# Fitting a helical minibinder to TsaE

The surface in question belongs to TsaE, a tRNA threonylcarbamoyladenosine biosynthesis protein from Alphaproteobacteria. It runs from a stretch of loop, across a short strand, to a helical region rich in glutamate. The binder that covers it is a 63-residue miniprotein.

Target sequence: MIGEIVLADENETRKFARRLSPFLGEGDVLALDGDLGAGKTAFSRALINAFPATEGAEQTEEVPSPTFTLVQIYDRAEKQVWHFDLYRLEDPEEAYELGIEEAFSEGISLIEWPDRLGFLMPRGHLKVKLSYGEGETARVLKLVGGPKWRERLSPLFS

Starting binder: SREEKALKRYYRWRRDFFMARAEYLFYAARLGADSPIARFYYKVMLLKEAAIERLIDRHGLFQ

In silico complex, binder last:
Amino acid sequence: MIGEIVLADENETRKFARRLSPFLGEGDVLALDGDLGAGKTAFSRALINAFPATEGAEQTEEVPSPTFTLVQIYDRAEKQVWHFDLYRLEDPEEAYELGIEEAFSEGISLIEWPDRLGFLMPRGHLKVKLSYGEGETARVLKLVGGPKWRERLSPLFS
Amino acid sequence: SREEKALKRYYRWRRDFFMARAEYLFYAARLGADSPIARFYYKVMLLKEAAIERLIDRHGLFQ
């Protein structure tokens, strides 16, 4: 485990996303794990909007859940964020038609319901575990990853 | 069969494309083509079109 944080509300989620985003770049894959309603889409929205907008574009994007579409792409300046929601994925091979190879090589991938990919998940991914905290709005976020992620993200928890 | 599964997926992606196109046209007419919601559905159209092309290529459909 790299670290754990309690996010009291959505504003705290946005603040954490802004602290995390500078550490992310091309080829990074974030596996978003948690029950329905645990905040996966809210975290994805916060993180996508934490990247600086393309010159001339609005900073804040409406980031609806791509549950029906399975994928959406957000251009944030030089970075390309691929937001996957694989709840409705019927066969892991469908991920190839959705462009997952391009996402893993060139983009930053935020993947809701990552278990639907099975062995297609890259071994070096960062796991983001979201669960309910105490009270109505609180969430607990845990980061789990290998030694390289632990080293890269250590300033976040120091 | 493998061909039958691919063909079912083709029609599913095709349905998704046309639904996204309908949403795009609806919001573009009401809020403008540059509105955030219209641009969202336009991107969905492009993503589903690309998915259809990849599917056809991978499975040799309609050769």

Every structure and verdict here comes from computation, and no affinity has been measured. Each design mutates the working design, meaning the best binder so far, and is compared with it. At the outset, the model cannot place the binder on TsaE with confidence.

## Helix 2 along the strand and loops

The first design makes V44->S in the binder's second helix, and predicted binding is stronger. The complex now has a well-defined arrangement, with S44 resting against the target's T69 and hydrogen bonding to its Q72. Valine has no side-chain hydroxyl, so serine plausibly suits these polar neighbours better. S44 enters the working design.

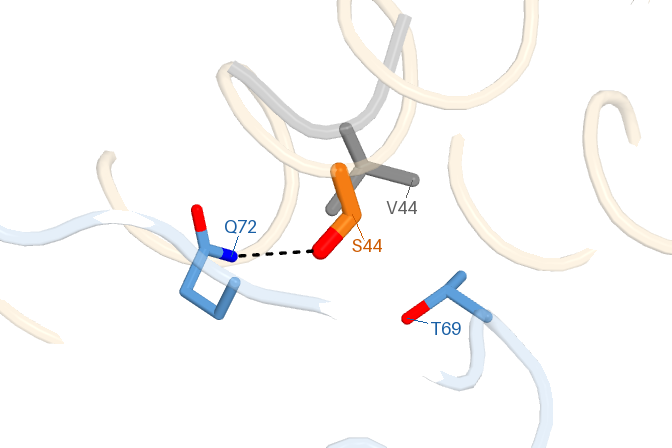
V44->S beside T69 and Q72, with the old side chain in gray, the new one in orange and target residues in blue. The close-ups each come from a single predicted structure, whose polar contacts are dashed; a bond that most other predictions lack is treated as absent in the text.

With P36->K, predicted affinity falls sharply. The binder's proline only grazes the target's E62, yet the lysine variant has no reliable placement. A positive charge looks reasonable beside an acidic loop, and the contacts do not explain the result. P36 stays.

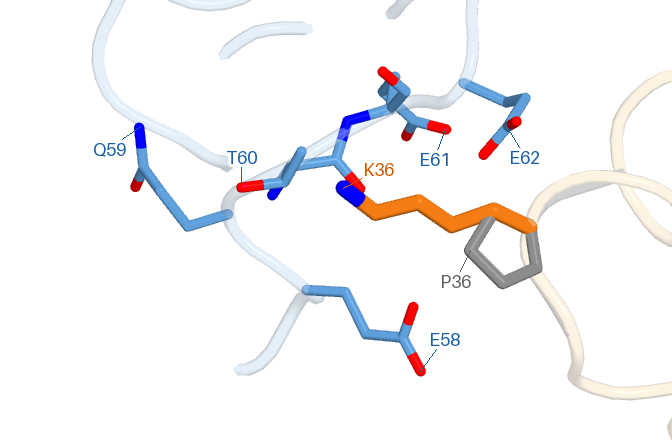
P36->K laid onto the earlier design's pose, near the target loop from E58 to E62.

Pairing F40->Y with A51->Q raises predicted affinity. Y40 keeps the phenylalanine's contacts with the target's P64 and Q72, including a backbone hydrogen bond to Q72, but leaves P66. Where A51 only brushed the target's E97 and L98, the longer Q51 lies against both and hydrogen bonds to the backbone of T69.

Elsewhere, the binder's K5 gains a salt bridge to D91, its E23 meets F68, and its K48 hydrogen bonds to the F68 backbone. Salt bridges from binder R39 to target E61 and binder K43 to target D75 disappear, as does the S44 contact with T69. Both mutations carry forward, and neither can claim the credit alone.

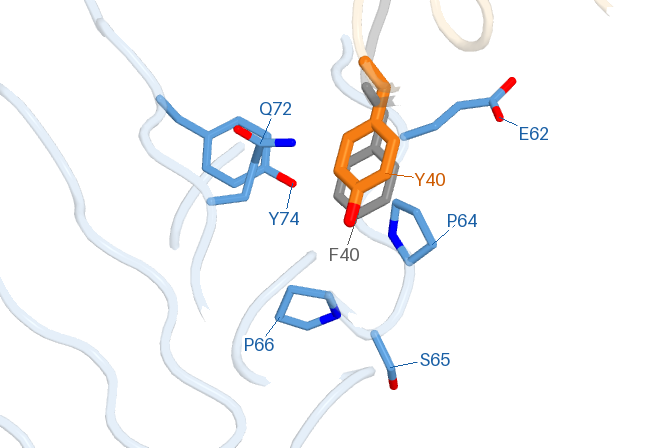
F40->Y among the target's P64, P66, Q72 and Y74.

K48->V is predicted to bind worse. Valine still touches the target's T69 but cannot make lysine's hydrogen bond to the F68 backbone, and the binder's K5 also loses its salt bridge to D91. Those losses may be the cost in this setting, so the working design keeps K48.

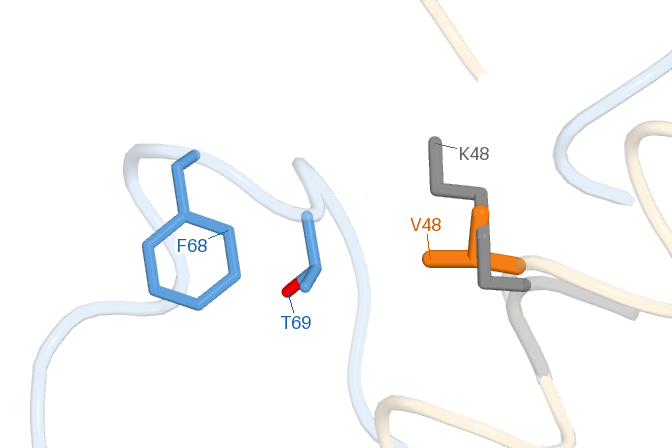
K48->V next to the target's F68 and T69.

Predicted binding is much weaker for P36->N together with Y40->L. The proline had only a glancing contact with the target's E58, while the tyrosine sat against P64 and Q72. The variant cannot be docked with confidence. Losing the flat aromatic ring is a possible cause, but the two mutations cannot be separated, and both are dropped.

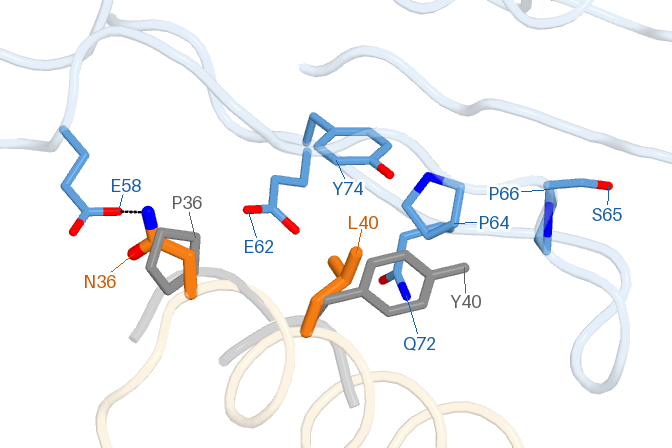
Y40->L and P36->N, with target residues including E58, E62, P64 and Q72.

P36->K comes up again, now alongside Y40 and Q51, and predicted affinity increases. In place of proline's faint touch, lysine lies along the target's E58 and E62, forms a salt bridge with E58 and hydrogen bonds to the T60 backbone. The binder's Q51 and R58 stop resting against E97.

A long, positive side chain suits this acidic loop, but apparently only in the right context. Perhaps the mutations at 40 and 51 seat the helix so that lysine can reach its partners. K36 joins the working design.

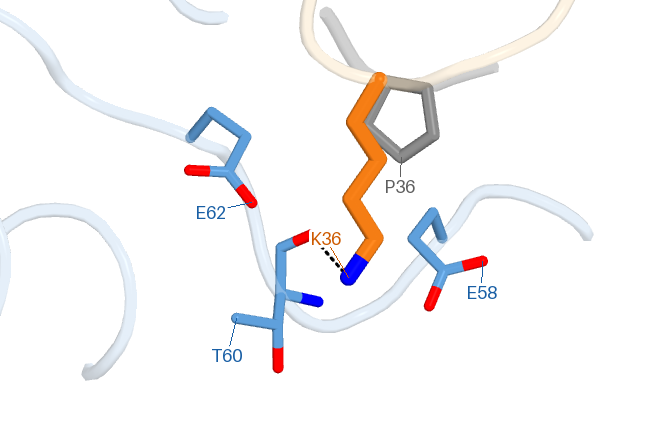
P36->K beside the target's E58, T60 and E62.

## The glutamate-rich helix and the F68 loop

R9->S, in the binder's first helix, makes predicted affinity far lower. Arginine forms salt bridges with the target's E93 and E97 and leans on E94. Serine has neither the charge nor the reach, which probably explains why no dependable complex emerges. R9 is retained.

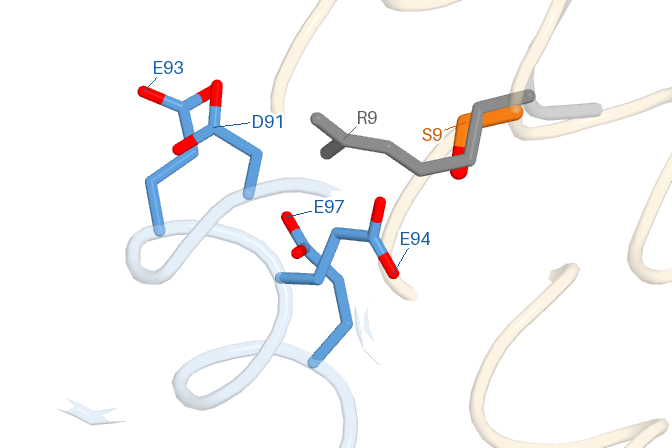
R9->S laid onto the earlier design's pose, facing the target's D91, E93, E94 and E97.

K48->R is predicted to bind much worse, and the binder's position becomes uncertain. Arginine keeps the charge of the lysine that touches the target's T69 and hydrogen bonds to the F68 backbone, so charge alone is not enough. Its broad guanidinium tip may fit poorly against this loop. The mutation is discarded.

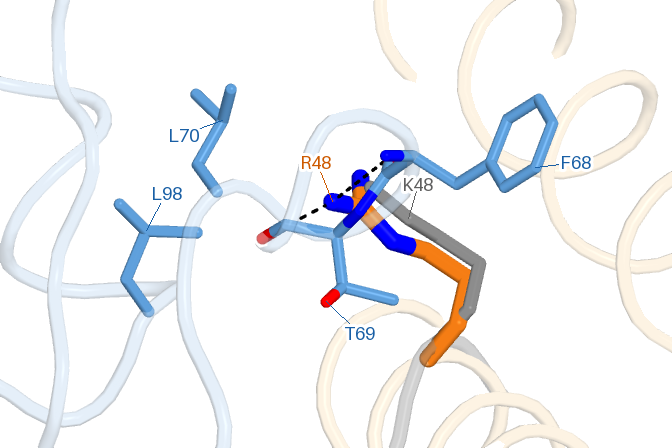
K48->R near the target's F68, T69, L70 and L98.

The next design combines R9->I, L47->M, Q51->N and R58->E, and predicted affinity drops steeply. In the working design, R9 and R58 each form salt bridges with the target's E93 and E97, L47 rests on Q72, and Q51 reaches L98 and the T69 backbone. The variant has no trustworthy binding mode. Removing one positive charge and reversing another beside these glutamates is a likely problem, though no single mutation is isolated. None is kept.

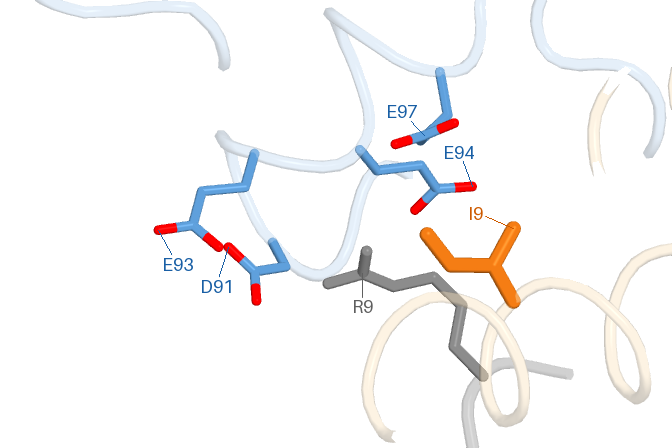
R9->I opposite the target's D91, E93, E94 and E97.

For H59->Y, predicted binding is far weaker. The binder's histidine makes only marginal contact with the target's E97, yet with tyrosine the model cannot settle on a placement. The contacts offer no clear reason, and H59 remains.

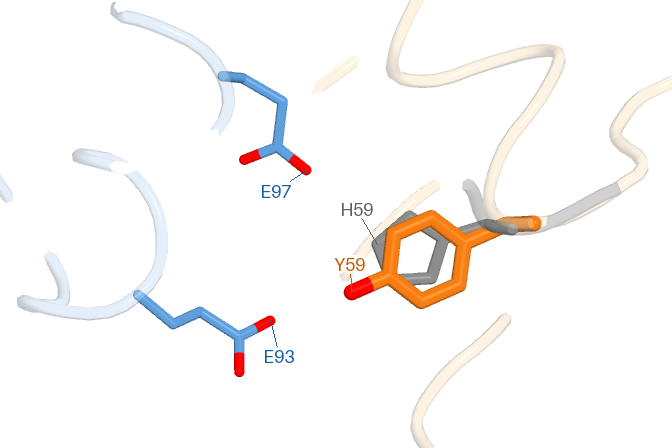
H59->Y laid onto the earlier design's pose, near the target's E93 and E97.

D16->A brings a large decrease in predicted affinity. Alanine touches the target's F68 just as aspartate does, but the interface shifts around it. The binder's K48 and Q51 lose their hydrogen bonds to the F68 and T69 backbone, and its K43 leaves Q72. New contacts from binder R12 to the R88 backbone, W13 to L70 and L47 to I73 evidently do not compensate. D16 may help set how the helices meet the loop, and it stays.

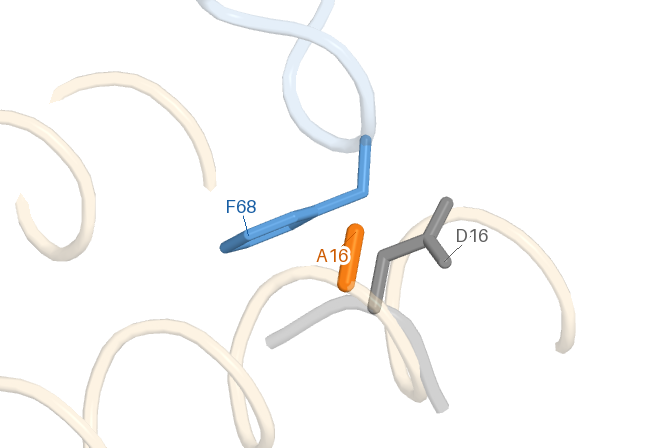
D16->A against the target's F68.

## Around P64 and the E58 loop

Y40->Q is predicted to bind far worse, with no convincing arrangement of the complex. Glutamine can form hydrogen bonds, but it lacks the broad face that tyrosine presents to the target's P64 and Q72. Aromatic rings often stack well on proline, which may be what is missing. Y40 is kept.

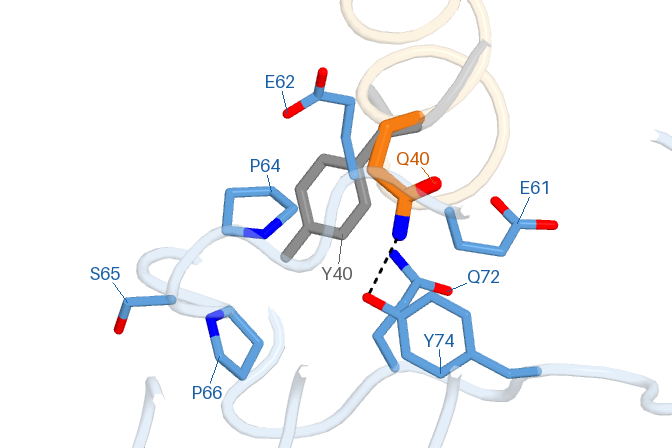
Y40->Q with nearby target residues, including P64, P66, Q72 and Y74.

With Y40->H, predicted affinity is lower, though the complex remains defined. The smaller ring still meets the target's P64 but loses Q72, backbone hydrogen bond included. The binder's K36 also stops lying against E58, while its Q51 gains contact with E97 and its R54 a salt bridge to E102. The variants at 40 suggest that a ring helps, and that a larger one spans P64 and Q72 better. The working design is unchanged.

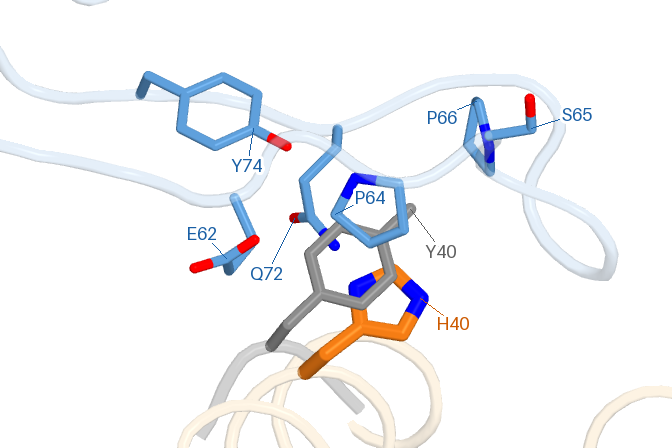
Y40->H beside the target's P64, Q72 and Y74.

K36->E greatly weakens predicted binding and leaves the docking unresolved. Glutamate cannot replace lysine's salt bridge to the target's E58 or its hydrogen bond to the T60 backbone, and it is probably repelled by E58 and E62. Lysine stays.

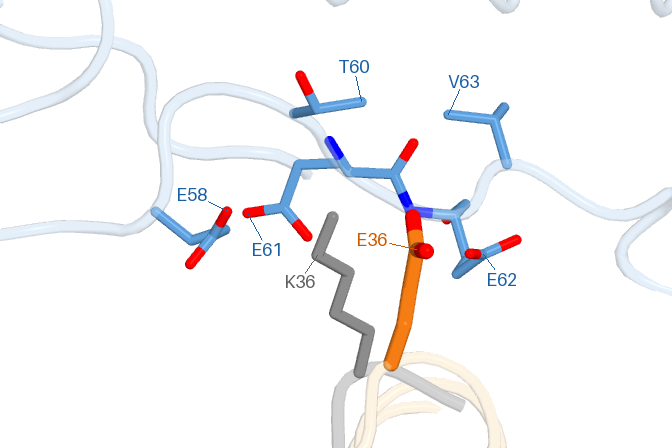
K36->E laid onto the earlier design's pose, among the target's E58, T60, E61 and E62.

## Both helices, from F68 to E102

Predicted affinity falls a long way with R12->L. The binder's arginine lies against the target's E90 and forms salt bridges with E90 and E94. Leucine offers those carboxylates only hydrocarbon, a likely reason the model finds no secure placement. R12 is retained.

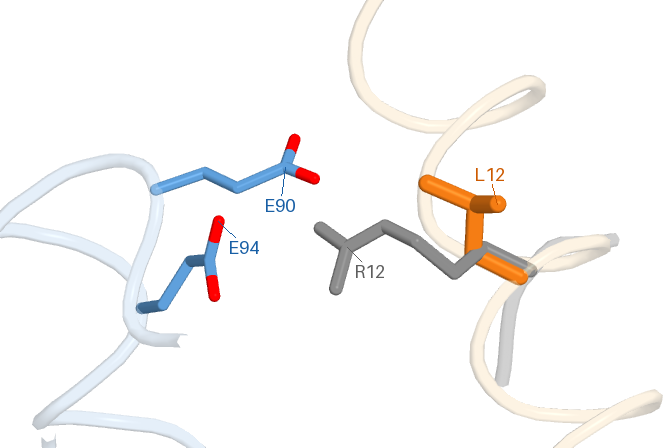
R12->L laid onto the earlier design's pose, near the target's E90 and E94.

Together, W13->Y, F18->Y, E23->F and K48->V give stronger predicted binding. Tryptophan 13 lay against the target's E94 and E97, whereas tyrosine gives up E94 and adds a hydrogen bond to E97. F23 keeps the contact with the target's F68, now ring against ring, which plausibly suits it better than a glutamate. Position 18 has no consistent target contact before or after. V48 again touches T69 without bonding to the F68 backbone.

Around them, the binder's L47 gains I73, Q51 regains E97, and R54 meets G99. Its R12 no longer lies against E90, though their salt bridge survives, while Q51 loses its hydrogen bond to T69 and R58 its salt bridge to E97. All four mutations carry forward. Since K48->V lowered predicted affinity when made alone, it may be a cost the others outweigh, or it may fit better in this setting.

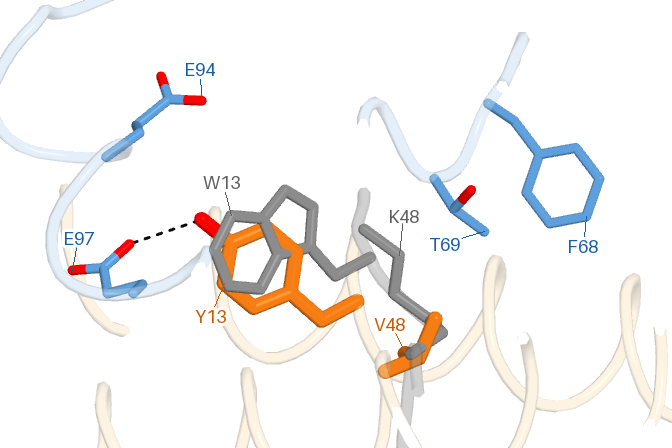
W13->Y and K48->V with the target's F68, T69, E94 and E97.

The combination of R12->Q, Y13->H, R54->T and L55->E makes predicted affinity much lower, and the binder has no dependable position. It removes the R12 salt bridges to the target's E90 and E94, shortens the residue that hydrogen bonds to E97, and takes away R54, which pairs with E102 and bonds to the E97 backbone. It also puts a negative charge where L55 rests on E97. Charge mismatch is a plausible shared cause, but the blame cannot be divided. None of these is adopted.

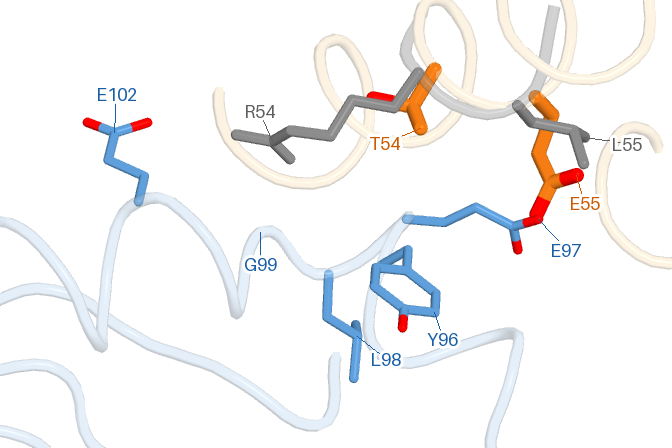
R54->T and L55->E laid onto the earlier design's pose, by the target's Y96, E97, G99 and E102.

## What the TsaE surface asks for

The best design overall carries W13->Y, F18->Y, E23->F, P36->K, F40->Y, V44->S, K48->V and A51->Q. It has a confidently modelled interface and is predicted to bind far better than the starting sequence.

Final binder: SREEKALKRYYRYRRDFYMARAFYLFYAARLGADSKIARYYYKSMLLVEAQIERLIDRHGLFQ

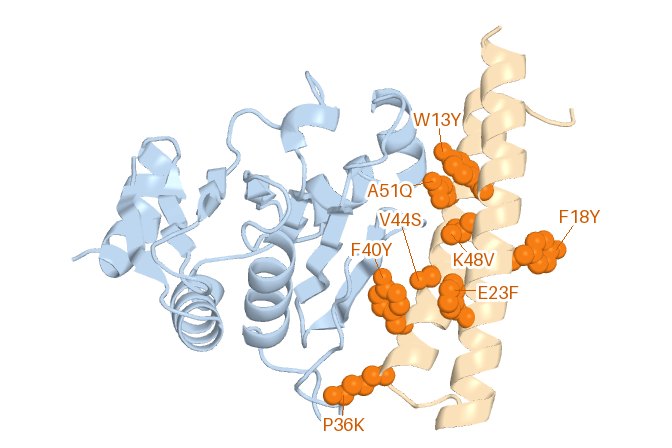
The whole final complex, with the target in pale blue, the binder in pale orange and side chains that differ from the start as orange spheres.

The predictions favor long, positive side chains opposite the target's glutamates. The binder's R9 pairs with E97, R12 with E90 and E94, R54 with E102, and R58 with E93. Single mutations support R9 and R12 most directly. Binder Y13, Q51 and L55 complete the surface around E97. At the acidic loop, K36 pairs with E58, though it is favored only once Y40 and Q51 are present.

Between these charged regions, the predictions favor a large aromatic ring at binder position 40 against P64 and Q72, and a small hydrogen-bonding residue at 44 for Q72. The binder's K43 and L47 line the same strand, while its D16, M19, A20 and F23 surround the target's F68. Position 48 meets T69, and the choice between lysine and valine there remains unsettled.

The predictions argue against removing the arginines, placing acids opposite the glutamates, shrinking the ring at 40 or trimming D16 to alanine. They also disfavor arginine at 48 and tyrosine at 59, so even a conservative or peripheral mutation needs checking in the design that will carry it.